# Editing a minibinder against an Actinomycetota cyclase

An arginine stands out on a helix of the target, a cyclase from Actinomycetota, offering both a positively charged tip and a long stem to lie against. Nearby are small alanines, a methionine and an aspartate in a loop.

Target sequence: MYTLQIEHGIKDFGMWKAAFDRDPLSRAASGVIGHRISQPVDDSHYVVVELDFNERGQAEQLLANLKSKVWNSPSASPALNGAPQTRILESAR

Starting minibinder, 89 residues: QYNVTLSAEALSGLSEQDQTYARNVFDWFRSKLASGDYDEELFENFVDMLVDIPDFNDDLQEDVEEAIDQVARRRLRRRLRRRLRRRLQ

Predicted starting complex, target first:
């Protein structure tokens, strides 16, 4: 199991959630088998998203597409505030 | 309190995915208005989220404009009432 972890500032959670739910890159078709959305308990203008994959290459491809098609487009990422920080994680044994 | 409406005419011109998105944006806009937790950027953000929908149409434009106009009219009336109260003090 591999997880693409993404975190960044947001202008407003509702704005961000509307854009996330629009699903412009088709998460299921991209190999996402589950996701989690969290916010720091002390920062409502920040989000942590975790996307789970069976294959590492699917996580890498979706990350590349987020960078090239979504995060550089104000209309596709209207709530984005600051540069996203990302990691691809493997389940620890 | 606000009559912010997304019409069937505006939706019928959009893909199913973009109909859902437009509904979510209008729901978000109504929620911010109802809570009072918003600033001047609310209106710019509302427009910016909708104008790049590929099949943005005249009916959707009319719905967006009416939503903004209702808020502007209400804020103007509220400001007028506040100023009138100050004159009576």
């Amino acid at each position: 199991m591999y997880t693409l972890q993404i975190e960044h500032g947001i202008k407003d959670f509702g704005m961000w959630k509307a854009a996330f739910d629009r699903d412009p890159l088709s998460r299921a078709a991209s190999g996402v088998i589950g996701h989690r959305i969290s916010q720091p308990v002390d920062d409502s203008h920040y989000v942590v998203v975790e996307l789970d994959f069976n294959e590492r290459g699917q996580a890498e491809q979706l990350l590349a597409n987020l960078k090239s098609k979504v995060w550089n487009s104000p209309s596709a990422s209207p709530a984005l505030n600051g540069a996203p920080q990302t990691r691809i994680l493997e389940s620890a044994r | 309190q606000y009559n912010v409406t997304l019409s069937a005419e505006a939706l019928s011109g959009l893909s199913e995915q973009d109909q859902t998105y437009a509904r979510n944006v209008f729901d978000w806009f109504r929620s911010k208005l109802a809570s009072g937790d918003y600033d001047e950027e609310l209106f710019e953000n509302f427009v910016d989220m909708l104008v790049d929908i590929p099949d943005f149409n005249d009916d959707l434009q009319e719905d967006v404009e009416e939503a903004i106009d209702q808020v502007a009219r209400r804020r103007l009336r509220r400001r007028l009432r506040r100023r009138l109260r100050r004159r009576l003090q």

At the start, helix 2 of the binder faces the target from Asp12 to Arg22, while helix 3 reaches the target's Met15, Ser75 and Pro78. All structures and outcomes are computed rather than measured, with each effect judged by comparing the scores of predicted interfaces. Each candidate is made from, and compared with, the best design so far, called the parent.

## D52S

What happens when Asp52, in the binder's helix 3, becomes serine?

Result: The candidate is superior by the score and becomes the parent. Asp52 rests against the target's Ser75 and hydrogen-bonds to it, whereas the smaller, neutral Ser52 hydrogen-bonds to the target's Arg22. The change of partner may account for the gain.

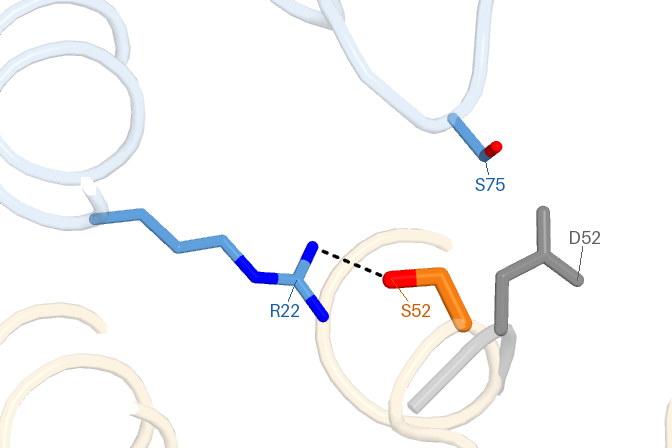
D52S, with the old side chain in gray, the new one in orange and the target's Arg22 and Ser75 in blue. These views use one predicted model apiece and draw its polar contacts as dashes; only those that persist from model to model count as bonds in the text.

## N24Y+N45Y

How does the binder fare with tyrosines replacing Asn24 in helix 2 and Asn45 in helix 3?

Result: It underperforms badly in silico, and the parent stays. In the parent, Asn24 lies against the target's Ala18, and Asn45 against its Met15. The candidate cannot be placed reliably on the target. Large rings may crowd these close approaches, but neither edit can be blamed individually.

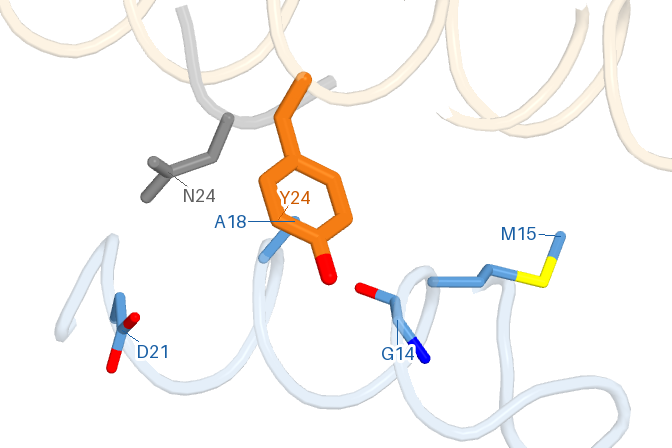
N24Y beside the target's Gly14, Met15, Ala18 and Asp21.

## W28N

What does asparagine do in place of the binder's Trp28, in helix 2?

Result: The candidate is expected to be a much weaker binder and is dropped. Trp28 covers the target's Asp12, Gly14 and Met15 and donates a hydrogen bond to Asp12. With asparagine, no dependable complex emerges, probably because a short polar group makes a poor cover for this partly nonpolar patch.

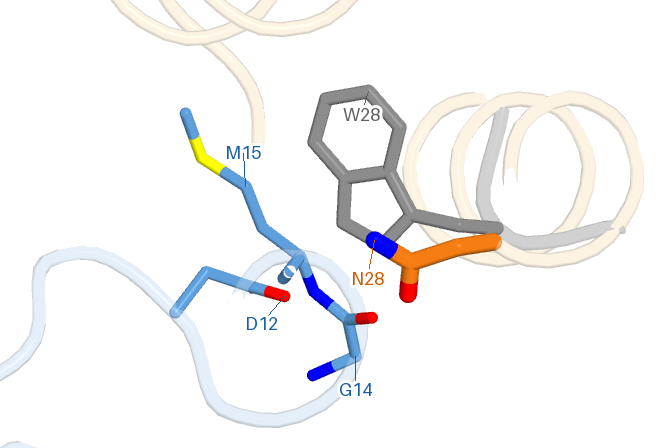
W28N laid onto the parent's pose, with the target's Asp12, Gly14 and Met15.

## N24G

What if the binder's Asn24 becomes glycine?

Result: N24G outperforms the parent in silico and is carried forward. Gly24 only grazes the target's Ala18, on which asparagine rested, and the surrounding contacts change. The binder's Thr20 now meets the target's Asp21, and its Tyr21 reaches Ala19. Binder Gln17 trades a hydrogen bond to the backbone of target Arg22 for one to Ser26, while binder Ser52 loses its bond to Arg22.

Glycine usually destabilizes a helix, but here removing the side chain may let the two helices settle together more snugly.

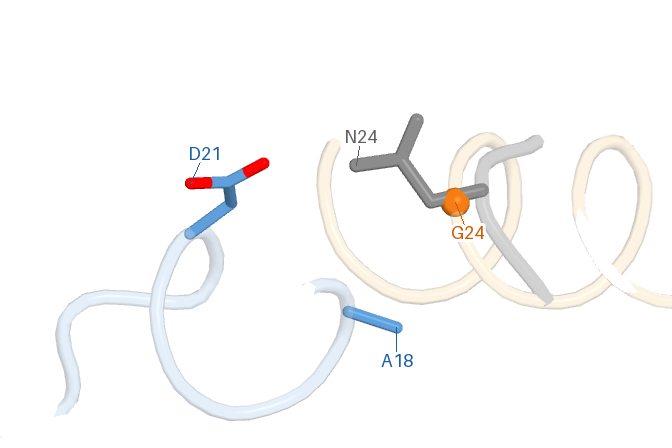
N24G opposite the target's Ala18 and Asp21.

## E62D

How does shortening Glu62 to aspartate, in the binder's helix 4, affect the design?

Result: The two are about level by the score, so the parent stays. Neither side chain keeps up a contact with the target, and the negative charge is preserved, which fits the lack of effect.

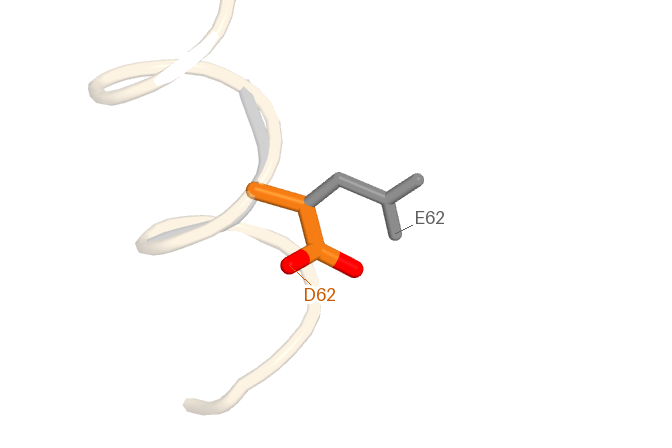
E62D, with no target residue close enough to be drawn.

## D18E+I53F

What follows when the binder's Asp18, in helix 2, becomes glutamate and its loop residue Ile53 becomes phenylalanine?

Result: This pair is far inferior by the score and is not kept. In the parent, Asp18 forms a salt bridge with the target's Arg22, which Ile53 just brushes. The candidate's placement is too uncertain to read. Both edits enlarge a side chain near that arginine, and this comparison cannot separate their effects.

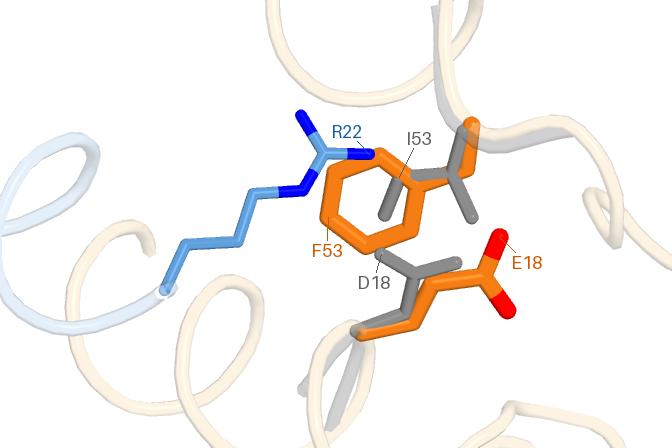
D18E+I53F laid onto the parent's pose, near the target's Arg22.

## Y21F

What is the effect of changing the binder's Tyr21, in helix 2, to phenylalanine?

Result: Predicted binding is essentially unchanged, and tyrosine stays. Either ring lies across the target's Ala18, Ala19 and Arg22. Phenylalanine lacks only the hydroxyl, so that group appears to add little.

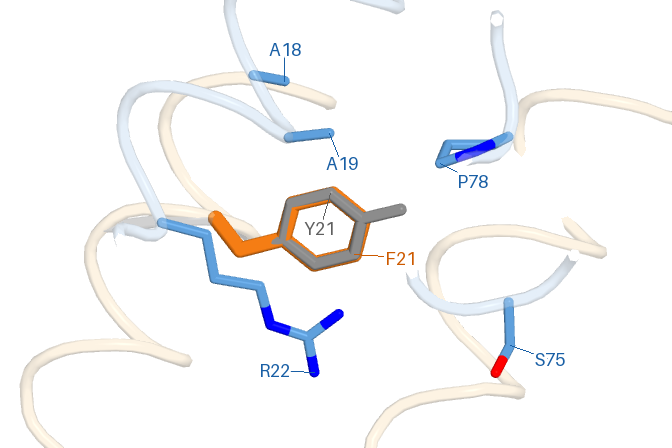
Y21F among the target's Ala18, Ala19, Arg22, Ser75 and Pro78.

## S52D

What if the binder's Ser52 goes back to aspartate?

Result: The candidate roughly matches the parent in silico, and Ser52 remains. Both residues now simply rest against the target's Ser75. Serine's earlier advantage may have depended on its hydrogen bond to Arg22, which disappears with N24G. The value of an edit can change as the design around it changes.

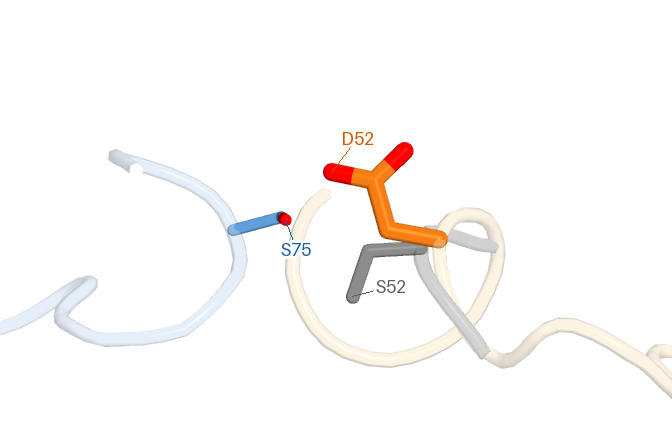
S52D next to the target's Ser75.

## W28E

How does glutamate perform in place of the binder's Trp28?

Result: A much weaker binder is expected, so tryptophan stays. The parent's contacts with the target's Asp12, Gly14 and Met15 give way to a complex with no reliable arrangement. Glutamate offers much less nonpolar surface and would put a negative charge beside Asp12, and both changes plausibly hurt.

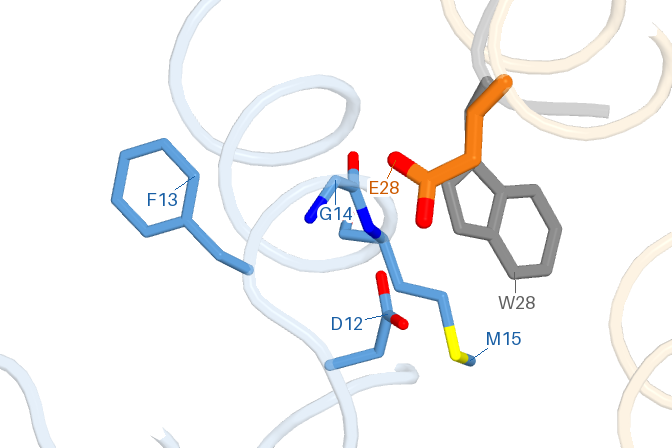
W28E laid onto the parent's pose, with the target's Asp12, Phe13, Gly14 and Met15.

## D18E

What does changing the binder's Asp18 to glutamate do by itself?

Result: It underperforms by a wide margin in silico and is discarded. The salt bridge to the target's Arg22 is lost, Glu18 finds no lasting partner, and the binder shifts. Since the charge is the same, the extra methylene seems to spoil the geometry. This edit could suffice to explain the outcome of D18E+I53F, though I53F alone is untested.

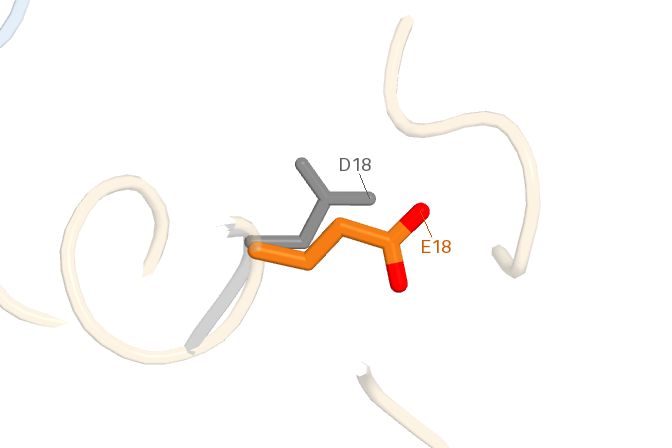
D18E, with the parent laid onto the candidate's pose and no target residue near enough to draw.

## E9A+F43M

What comes of changing Glu9 to alanine in the binder's helix 1, together with Phe43 to methionine in helix 3?

Result: The pair is superior by the score, and both edits pass into the new parent. Neither position has a persistent target contact before or after, so the contacts do not explain the gain. An effect on the binder's own fold is possible, but neither edit can be credited alone.

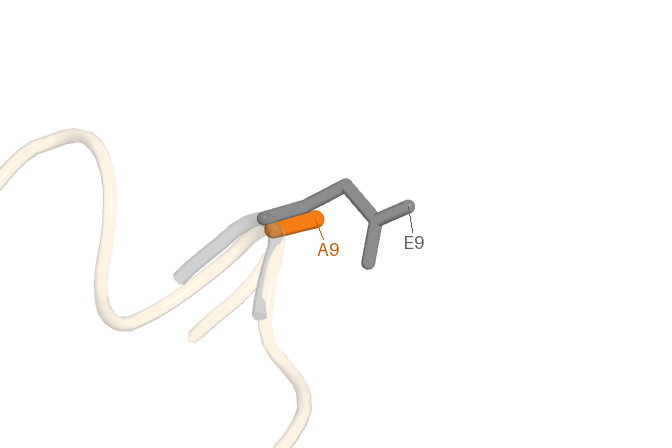
E9A, with no target residue within drawing range.

## Q17F+I53T

How does the binder respond to phenylalanine at Gln17, in helix 2, and threonine at Ile53?

Result: It is expected to bind far more weakly, and the parent stands. Gln17 leans on the target's Arg22 and hydrogen-bonds to Ser26 and the backbone of Asp23. Phe17 touches Arg22 and Asp23, but its ring cannot make those bonds. Thr53 also loses isoleucine's faint contact with Arg22. The missing hydrogen bonds are a plausible cause, although the edits are not tested separately.

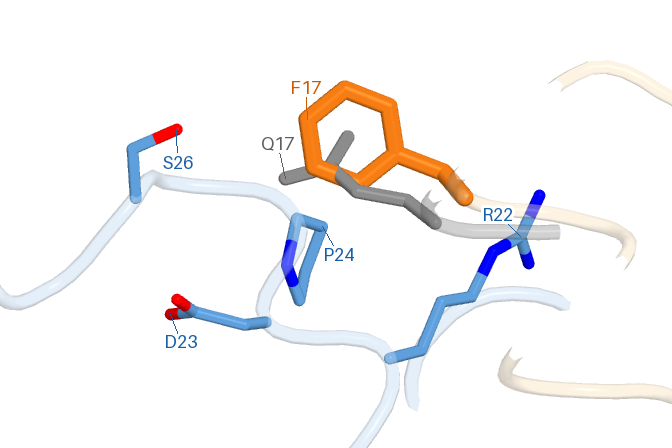
Q17F with the target's Arg22, Asp23, Pro24 and Ser26.

## Y21Q

What happens with glutamine in place of the binder's Tyr21?

Result: By the score the candidate is far inferior, and it is set aside. Tyr21 spans the target's Ala18, Ala19 and Arg22, whereas Gln21 merely skims Ala29, with the binder docked differently. Given that phenylalanine is tolerated, the broad aromatic ring is probably what holds this part of the interface in place.

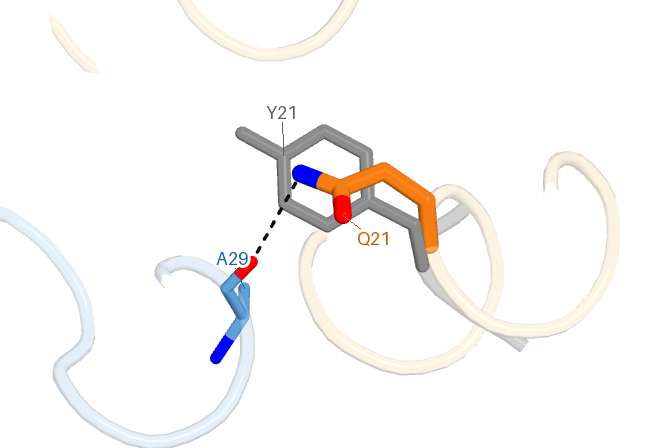
Y21Q near the target's Ala29, with the parent laid onto the candidate's pose.

## Y21T+K32E

What if Tyr21 becomes threonine and Lys32 becomes glutamate, both in the binder's helix 2?

Result: The candidate heavily underperforms in silico, and neither edit is kept. In the parent, Tyr21 covers the target's Ala18, Ala19 and Arg22, and Lys32 forms a salt bridge with Asp12. The binder now sits differently: Thr21 hydrogen-bonds to the target's Asp12 and meets Gly14, while Glu32 lightly touches Pro74 and Ser75. Losing the ring, reversing the charge, or both could be responsible.

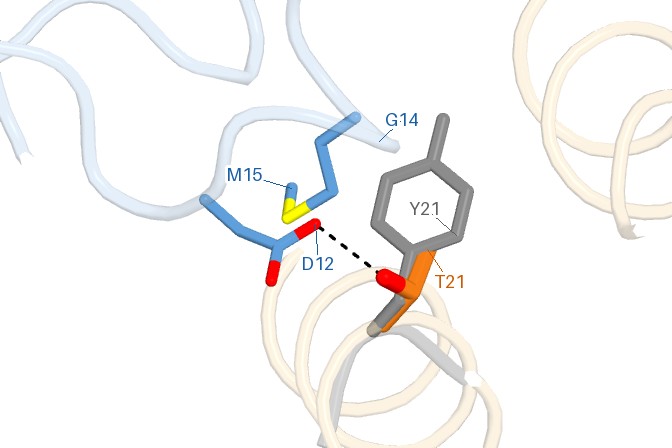
Y21T by the target's Asp12, Gly14 and Met15, with the parent laid onto the candidate's pose.

## K32L+N45E

How do leucine at the binder's Lys32 and glutamate at its Asn45 fare together?

Result: They are expected to give a much weaker binder, so the parent is retained. Leucine cannot reproduce the salt bridge from Lys32 to the target's Asp12, and glutamate brings a charge where neutral Asn45 meets Met15. Either could be costly, but the candidate has no trustworthy placement and the edits are not isolated.

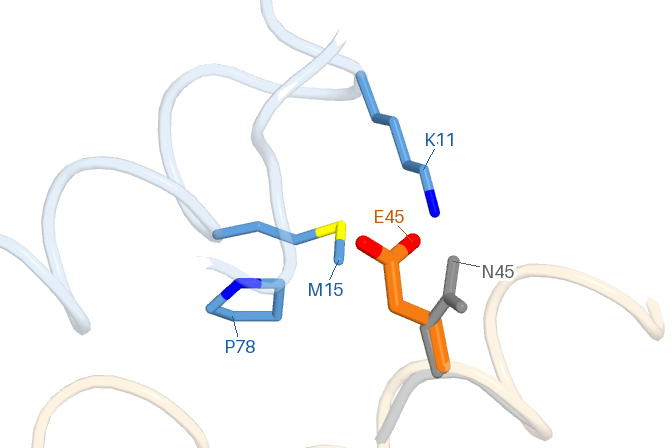
N45E laid onto the parent's pose, with the target's Lys11, Met15 and Pro78.

## W28M

What does methionine do in place of the binder's Trp28?

Result: It is about on a par with the parent by the score, and Trp28 stays. Met28 keeps contact with the target's Gly14 but gives up Met15 and Asp12, including the hydrogen bond. Set beside asparagine and glutamate, this suggests that a sizeable nonpolar side chain over Gly14 matters more than that bond.

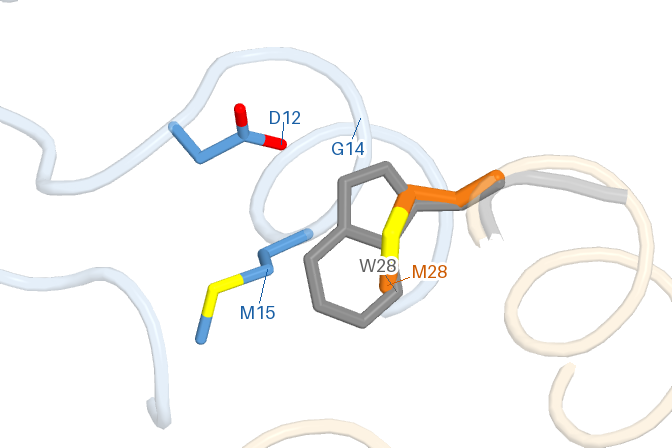
W28M facing the target's Asp12, Gly14 and Met15.

## D52S+N24G+E9A+F43M

The best design overall carries these four edits and is far superior to the starting design by the score. Its interface is predicted with confidence.

Final sequence: QYNVTLSAAALSGLSEQDQTYARGVFDWFRSKLASGDYDEELMENFVDMLVSIPDFNDDLQEDVEEAIDQVARRRLRRRLRRRLRRRLQ

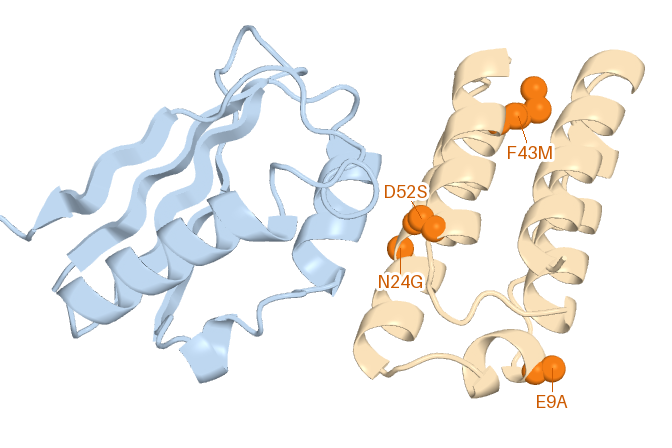
The whole final complex, with the target in pale blue, the binder in pale orange and the side chains that differ from the start as orange spheres.

## What does this target want from a binder?

The predictions favor an interface carried by the binder's helix 2, with a nonpolar middle and polar ends. Position 21 suits an aromatic ring, tyrosine or phenylalanine, over the target's Ala18, Ala19 and Arg22. Position 28 suits a large hydrophobic residue, tryptophan or methionine, over the target's Gly14. Between them, glycine is preferred to asparagine at position 24.

At one end, the binder's Asp18 pairs with the target's Arg22, and its Gln17 hydrogen-bonds to the adjoining target loop. At the other, binder Lys32 pairs with target Asp12. From helix 3, Asn45 and the unedited Met49 cover the target's Met15, while position 52 accepts serine or aspartate once Gly24 is present. Support for keeping Gln17, Lys32 and Asn45 comes only from paired edits, as does support for Ala9 and Met43 outside the interface.

The predictions disfavor glutamine at position 21, asparagine or glutamate at 28, and a longer acid at 18, where matching the charge appears insufficient without matching the reach.